Student: A methionine juts from a helix of our target, a DUF3263 domain-containing protein from Williamsia, with acidic residues around it.

The target sequence is: MATSDTSAPVVSAAAVLAFGRRWSAYGGGPAEDIMVEFGWTSDRFFTELLQLLSTHPPGDLPAPVVASMIEVCRRRIWMGQ

The starting minibinder is: SNESEDELLEKIRELPTGERGRRALRVLEELARRNRRAARRAGGDGELAARVARERRKLKRLMRAFIRKLEERLAAAAQ

Modelled complex:
């Protein structure tokens, strides 16, 4: 039986969403803050956040906030190209 | 700053960071290895070499900003 013990902590969807919400009005957040919080590049972070918002948008976020966050994700992913 | 990717990675290894910092370090190390491989593949091709140089500068900027952010957090935690 596999326990919940993994060799590295799993980044939680809640943490990704909270960071995204906090930084949405400021263009999504600095890459260094993302690296500190998640150990991810900004491309990885915004791809993950976009996936979450597109498939399981949290019920406690107003629709305009979700739409704004999606727009930021798309812009940050495009900028990273 | 004129610090190399390897010098910046060494500074990161010296900071007390916990599991999140170890994960970040692994990613930054992988990106540095990717840049080294790309430099070898570019050889004397000026366009490819210029792209690699840009990528190396981007990674170093990220590493410096990351170090500064960690130092800020460590200083705040000591308060």
């Amino acid at each position: 039986m596999a326990t919940s013990d993994t060799s590295a902590p799993v980044v939680s969807a809640a943490a990704v969403l909270a960071f995204g919400r906090r930084w949405s009005a400021y263009g999504g957040g600095p890459a260094e803050d993302i690296m500190v919080e998640f150990g991810w590049t900004s491309d990885r972070f915004f791809t993950e956040l976009l996936q979450l918002l597109s498939t399981h948008p949290p019920g406690d976020l107003p629709a305009p906030v979700v739409a704004s966050m999606i727009e930021v994700c798309r812009r940050r992913i495009w900028m990273g190209q | 700053s004129n610090e190399s990717e390897d010098e910046l990675l060494e500074k990161i290894r010296e900071l007390p960071t916990g599991e999140r910092g170890r994960r970040a370090l692994r990613v930054l190390e992988e990106l540095a290895r990717r840049n080294r491989r790309a430099a070898r593949r570019a050889g004397g091709d000026g366009e490819l070499a210029a792209r690699v140089a840009r990528e190396r500068r981007k990674l170093k900027r990220l590493m410096r900003a990351f170090i500064r952010k960690l130092e800020e957090r460590l200083a705040a935690a000591a308060q």

How do they meet?

Tutor: The binder's second and third helices lie against that methionine, the target's Met35, and its neighbors. Every structure and outcome here is a computed prediction, with nothing measured in an experiment. Each trial edits the binder and is compared with the baseline, the best design so far.

Student: The first trial changes arginine 20 to phenylalanine and leucine 31 to methionine, in helix 2. Arg20 forms a salt bridge with target Glu37, and Leu31 grazes target Thr41. What happens?

Tutor: The pair is computed to be unfavorable, with no reliable placement for the binder. Losing the charge pairing may contribute.

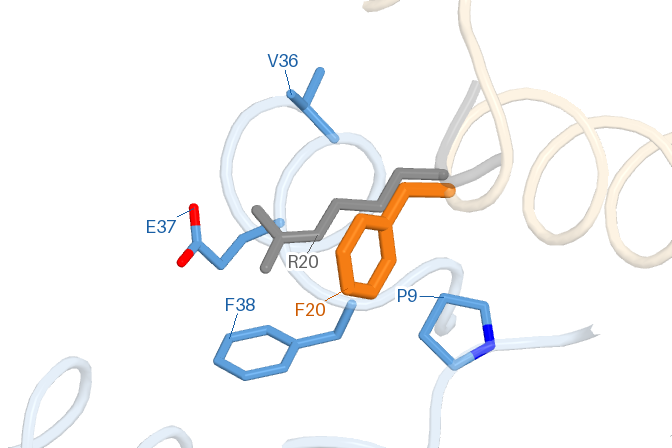
Arginine 20 to phenylalanine, with the old side chain gray, the new one orange, and target Pro9, Val36, Glu37 and Phe38 blue. These views use one predicted model apiece and draw its polar contacts as dashes; some don't hold up in repeat predictions, and the text doesn't count them.

Student: What about alanine 24 to valine with arginine 73 to histidine? Ala24, in helix 2, touches target Met35. Arg73, in helix 3, touches target Val36 and pairs with Glu37.

Tutor: That is computed to be strongly unfavorable, and the pose is uncertain. Valine may crowd a tight spot, while the shorter, mostly neutral histidine probably cannot keep the salt bridge.

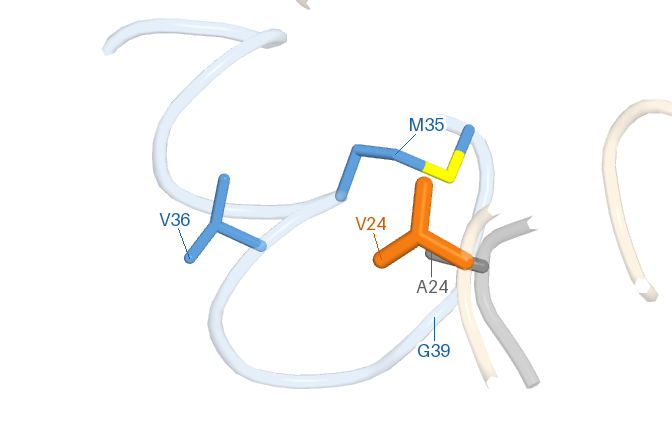
Alanine 24 to valine, with target Met35, Val36 and Gly39.

Student: And leucine 28 to phenylalanine with alanine 65 to phenylalanine? Leu28 meets target Met35 from helix 2, and Ala65 meets target Glu32 from helix 3.

Tutor: Together they are computed to be very unfavorable. No dependable complex emerges, though a ring at binder position 65 plausibly lacks room.

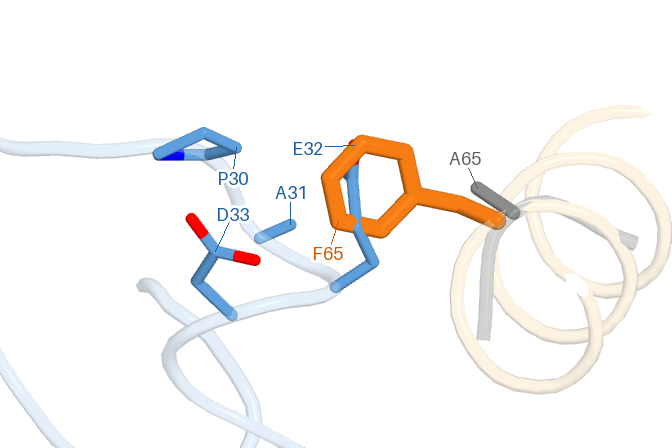
Alanine 65 to phenylalanine, overlaid on the earlier pose, near target Ala31, Glu32 and Asp33.

Student: Suppose we change serine 4 to threonine and alanine 65 to glycine? Ser4 is in a loop without lasting target contact, and Ala65 rests against target Glu32.

Tutor: This is computed to be favorable, so both edits enter the baseline. Thr4 still has no steady partner, Gly65 only brushes Glu32, and binder Lys69 gains packing against target Asp33. Less bulk may let helix 3 settle better, but neither edit is tested alone.

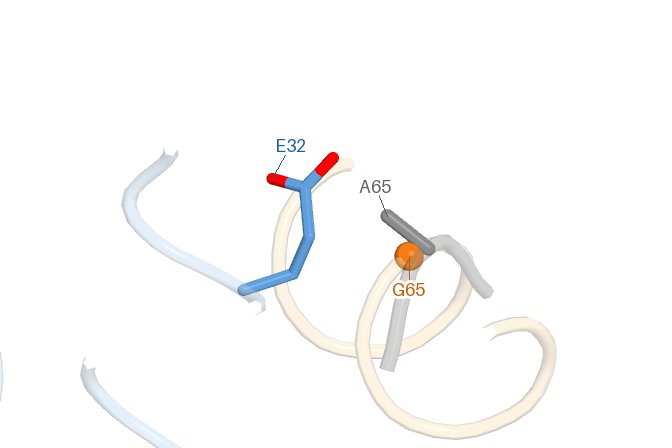
Alanine 65 to glycine, beside target Glu32.

Student: How about leucine 62 to glutamate and phenylalanine 66 to isoleucine, in helix 3? Leu62 touches target Ala31, Glu32 and Met35, while Phe66 covers Met35 and Val36.

Tutor: The combination is computed to be unfavorable. Glu62 hardly reaches Glu32, and Ile66 touches Glu32 and Met35 but misses Val36. Among other shifts, binder Val27 replaces Leu28 against Met35, and binder Arg68 loses a salt bridge to Glu32. An added acid probably suits this acidic patch poorly.

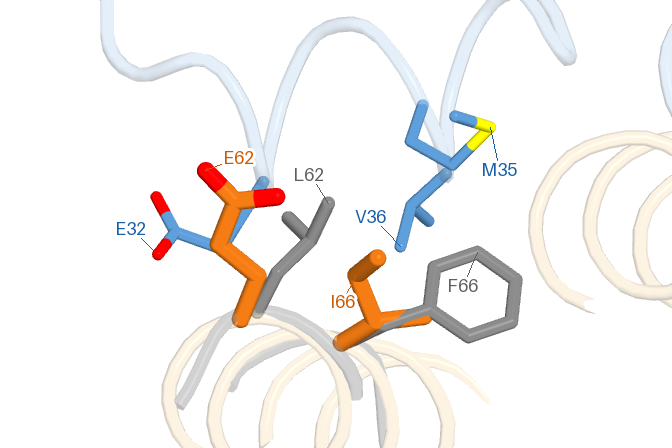
Phenylalanine 66 to isoleucine and leucine 62 to glutamate, with the old binder overlaid on the new pose, near target Glu32, Met35 and Val36.

Student: What of glutamate 19 to proline and lysine 69 to arginine? Glu19, in helix 2, touches target Pro9. Lys69, in helix 3, lies along target Glu32, Asp33 and Val36, forming a salt bridge with Asp33.

Tutor: The result is computed to be about neutral, and the baseline stays. Pro19 has no steady contact, while Arg69 keeps Glu32 and the salt bridge. Preserving the positive charge may be enough here.

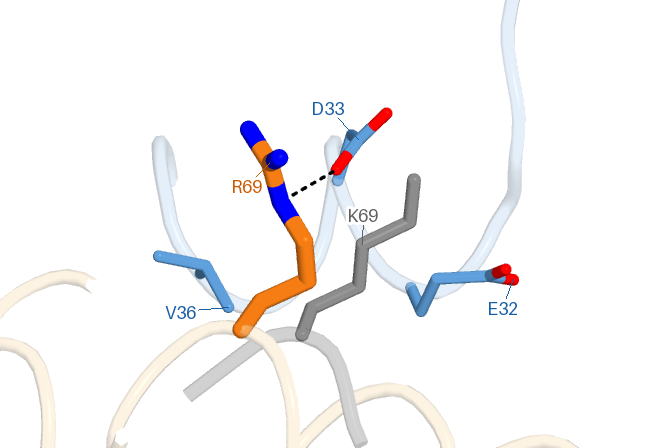
Lysine 69 to arginine, with target Glu32, Asp33 and Val36.

Student: And leucine 62 to valine with phenylalanine 66 to glycine? Between them, the old residues cover target Ala31, Glu32, Met35 and Val36.

Tutor: Those edits are computed to be highly unfavorable, leaving the binder without a clear position. Shrinking both side chains probably strips away much of the hydrophobic cover over Met35 and Val36.

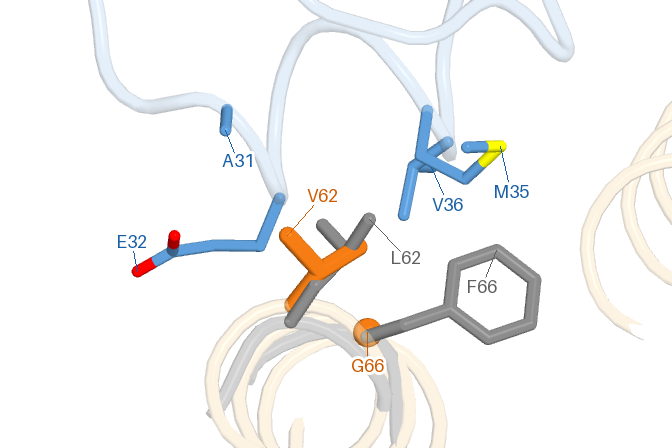
Leucine 62 to valine and phenylalanine 66 to glycine, overlaid on the earlier pose, with target Ala31, Glu32, Met35 and Val36.

Student: What follows from alanine 24 to phenylalanine and leucine 31 to phenylalanine? Ala24 sits against target Met35, and Leu31 skims target Thr41.

Tutor: This too is computed to be strongly unfavorable. The pose is unreliable, but a ring may simply not fit where alanine's methyl group sits.

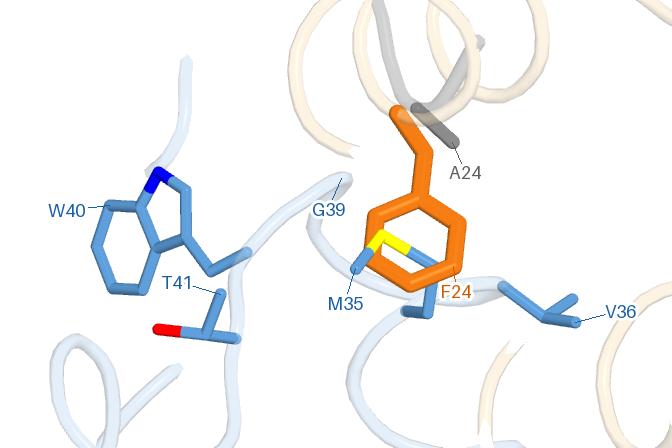
Alanine 24 to phenylalanine, overlaid on the earlier pose, near target Met35, Gly39 and Trp40.

Student: Now take leucine 28 to phenylalanine and lysine 58 to asparagine. Leu28 touches target Met35, and Lys58, in helix 3, hydrogen bonds to the backbone of target Gly80.

Tutor: That pairing is computed to be unfavorable. Phe28 still touches Met35, but Asn58 has no lasting partner. Asparagine may be too short to reach Gly80.

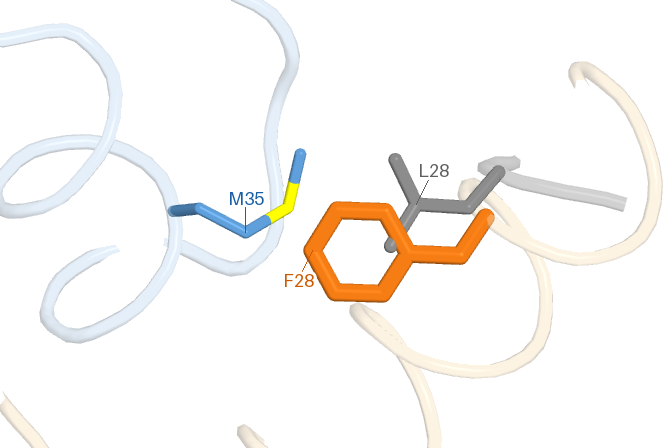
Leucine 28 to phenylalanine, beside target Met35.

Student: What if leucine 28 to phenylalanine comes with arginine 23 to leucine? Leu28 contacts target Met35. Arg23, also in helix 2, touches target Gly39 and hydrogen bonds to the backbone of Phe38.

Tutor: Then the change is computed to be favorable, and both edits join the baseline. Leu23 lies against Gly39 and Phe28 against Met35. Binder Arg20 gains contact with Phe38, and binder Val27 with Met35. Better nonpolar packing may outweigh the lost hydrogen bond, though neither edit can be credited alone.

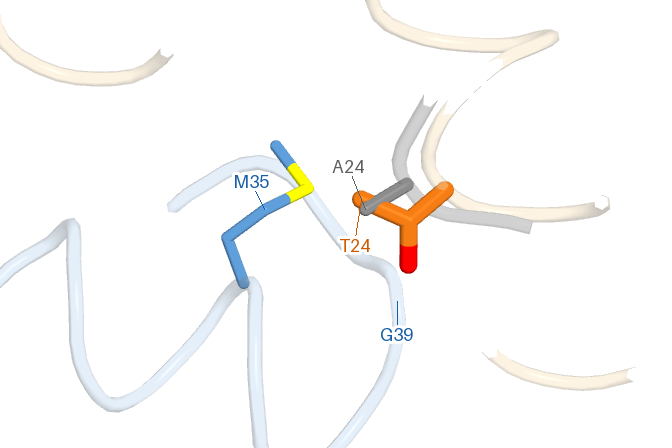
Student: What about arginine 20 to tyrosine and leucine 23 to glutamate?

Tutor: One trial belongs just before the arginine 23 to leucine pair, so here is the conversation in its proper order.

Student: Its edits are alanine 24 to threonine and arginine 73 to serine, made on the earlier baseline that still has Arg23 and Leu28. Ala24 touches target Met35, and Arg73 meets target Val36 and Glu37.

Tutor: Against that baseline, it is computed to be very unfavorable, with no trustworthy pose. Threonine's branch may crowd Met35, and serine cannot form a salt bridge.

Student: So which edits carry forward from those two trials?

Tutor: Only arginine 23 to leucine and leucine 28 to phenylalanine.

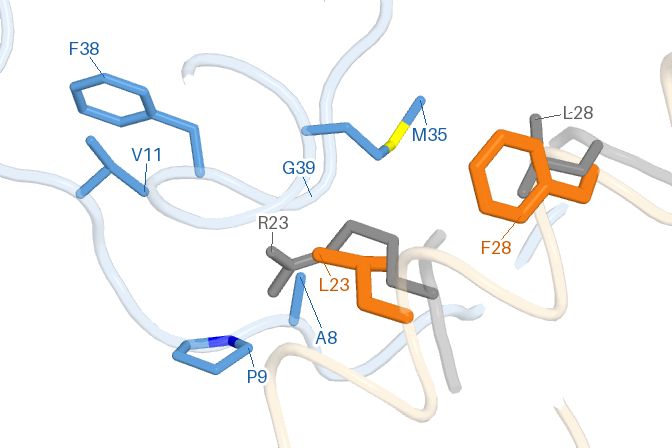
Arginine 23 to leucine and leucine 28 to phenylalanine, with target Pro9, Met35, Phe38 and Gly39.

Student: Then back to arginine 20 to tyrosine and leucine 23 to glutamate. Arg20 touches target Glu37 and Phe38 and hydrogen bonds to the Glu37 backbone, while Leu23 meets target Gly39.

Tutor: They are computed to be unfavorable. Tyr20 lies on Phe38 and Gly39. Glu23 touches target Trp40, bonds to the Thr41 backbone and pairs with Arg44. However, the binder shifts and its Ala24 leaves Met35, which may cost more than the new contacts return.

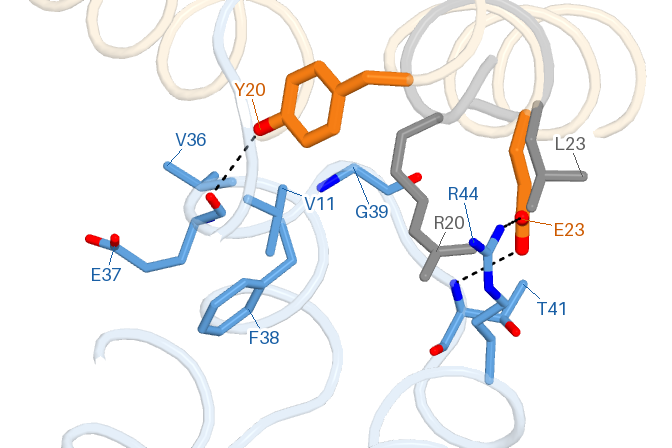
Arginine 20 to tyrosine and leucine 23 to glutamate, with the old binder overlaid on the new pose, near target Phe38, Gly39, Thr41 and Arg44.

Student: And valine 27 to leucine with lysine 69 to histidine? Val27, in helix 2, touches target Met35. Lys69 touches target Glu32 and pairs with Asp33.

Tutor: The variant is computed to be sharply unfavorable, and its placement is unclear. Histidine probably lacks the reach and charge for Asp33.

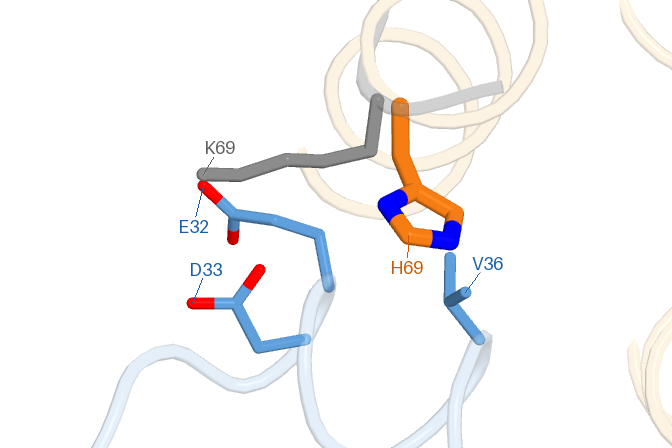
Lysine 69 to histidine, overlaid on the earlier pose, with target Glu32, Asp33 and Val36.

Student: How do arginine 20 to tyrosine and lysine 58 to methionine fare? The old residues bond to the target backbone at Glu37 and Gly80, respectively.

Tutor: They are computed to be highly unfavorable, with no convincing complex. Removing two positively charged hydrogen bond donors may loosen both ends of the interface.

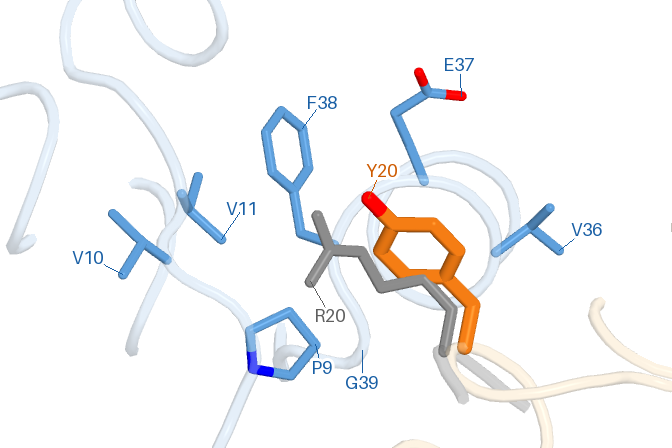
Arginine 20 to tyrosine, overlaid on the earlier pose, near target Pro9, Glu37 and Phe38.

Student: What about glutamate 19 to isoleucine with lysine 69 to arginine? Glu19 touches target Pro9, and Lys69 meets target Glu32 and Asp33.

Tutor: This is computed to be strongly unfavorable, and the pose is unresolved. Arg69 is tolerated in an earlier trial, so Ile19 or the changed baseline may matter, but the contacts do not explain it.

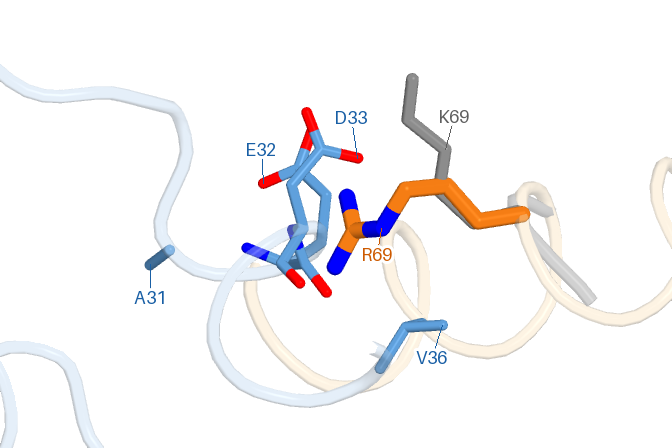
Lysine 69 to arginine, overlaid on the earlier pose, with target Glu32, Asp33 and Val36.

Student: And valine 27 to threonine with phenylalanine 66 to tyrosine? Both old residues touch target Met35, and Phe66 also covers Val36.

Tutor: The pair is computed to be favorable and enters the baseline. Both keep those contacts, and Thr27 adds a hydrogen bond to the backbone of target Gly39. Binder Leu31 and Leu70 gain packing on target Thr41 and Val36, while binder Glu19, Arg20 and Arg73 lose some. Adding polarity while preserving shape may be what helps.

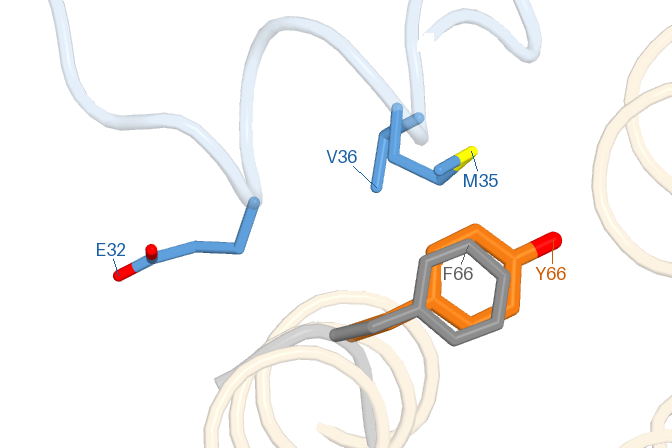
Phenylalanine 66 to tyrosine, with target Glu32, Met35 and Val36.

Student: What of leucine 23 to tyrosine and alanine 24 to leucine? Leu23 now only grazes target Phe38 and Gly39, and Ala24 touches Met35.

Tutor: These are computed to be very unfavorable, with no settled pose. Crowding at binder position 24 is again plausible.

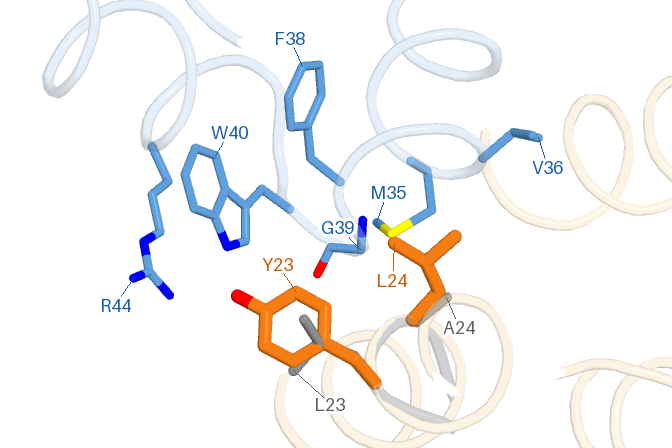
Leucine 23 to tyrosine and alanine 24 to leucine, overlaid on the earlier pose, near target Met35, Phe38 and Gly39.

Student: Which design comes out best?

Tutor: The one carrying Thr4, Leu23, Thr27, Phe28, Gly65 and Tyr66. It is computed to be far more favorable than the start, with a confidently predicted interface.

Its sequence is: SNETEDELLEKIRELPTGERGRLALRTFEELARRNRRAARRAGGDGELAARVARERRKLKRLMRGYIRKLEERLAAAAQ

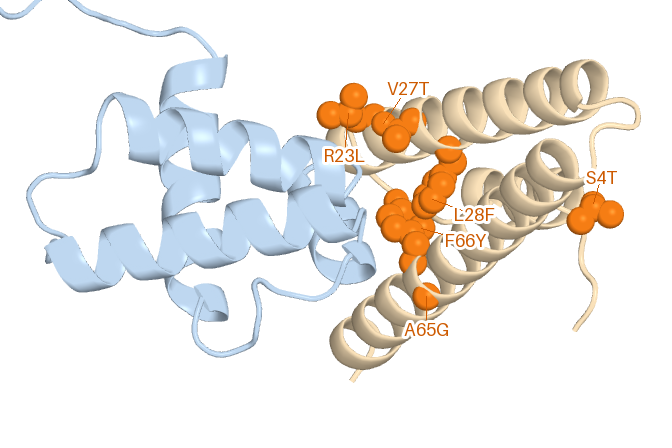
The final complex, with the target pale blue, the binder pale orange, and side chains that differ from the start as orange spheres.

Student: So what does this target want from a binder?

Tutor: The predictions favor close packing around target Met35 and Val36, supplied by the binder's small Ala24, its Thr27, aromatic Phe28 and Tyr66, and Leu70. Binder Leu62 and Leu31 extend that surface. Around it, they favor long, positive side chains: Lys69 and Arg73 pair with target Asp33 and Glu37, while Arg20 and Lys58, like Thr27, hydrogen bond to the target backbone.

Because edits come in pairs, advice on single positions is inference. Still, the predictions favor keeping binder positions 24 and 65 small, and avoiding acids at 23 or 62, aromatics at 20, smaller side chains at 62 and 66, and loss of positive charge at 58, 69 or 73.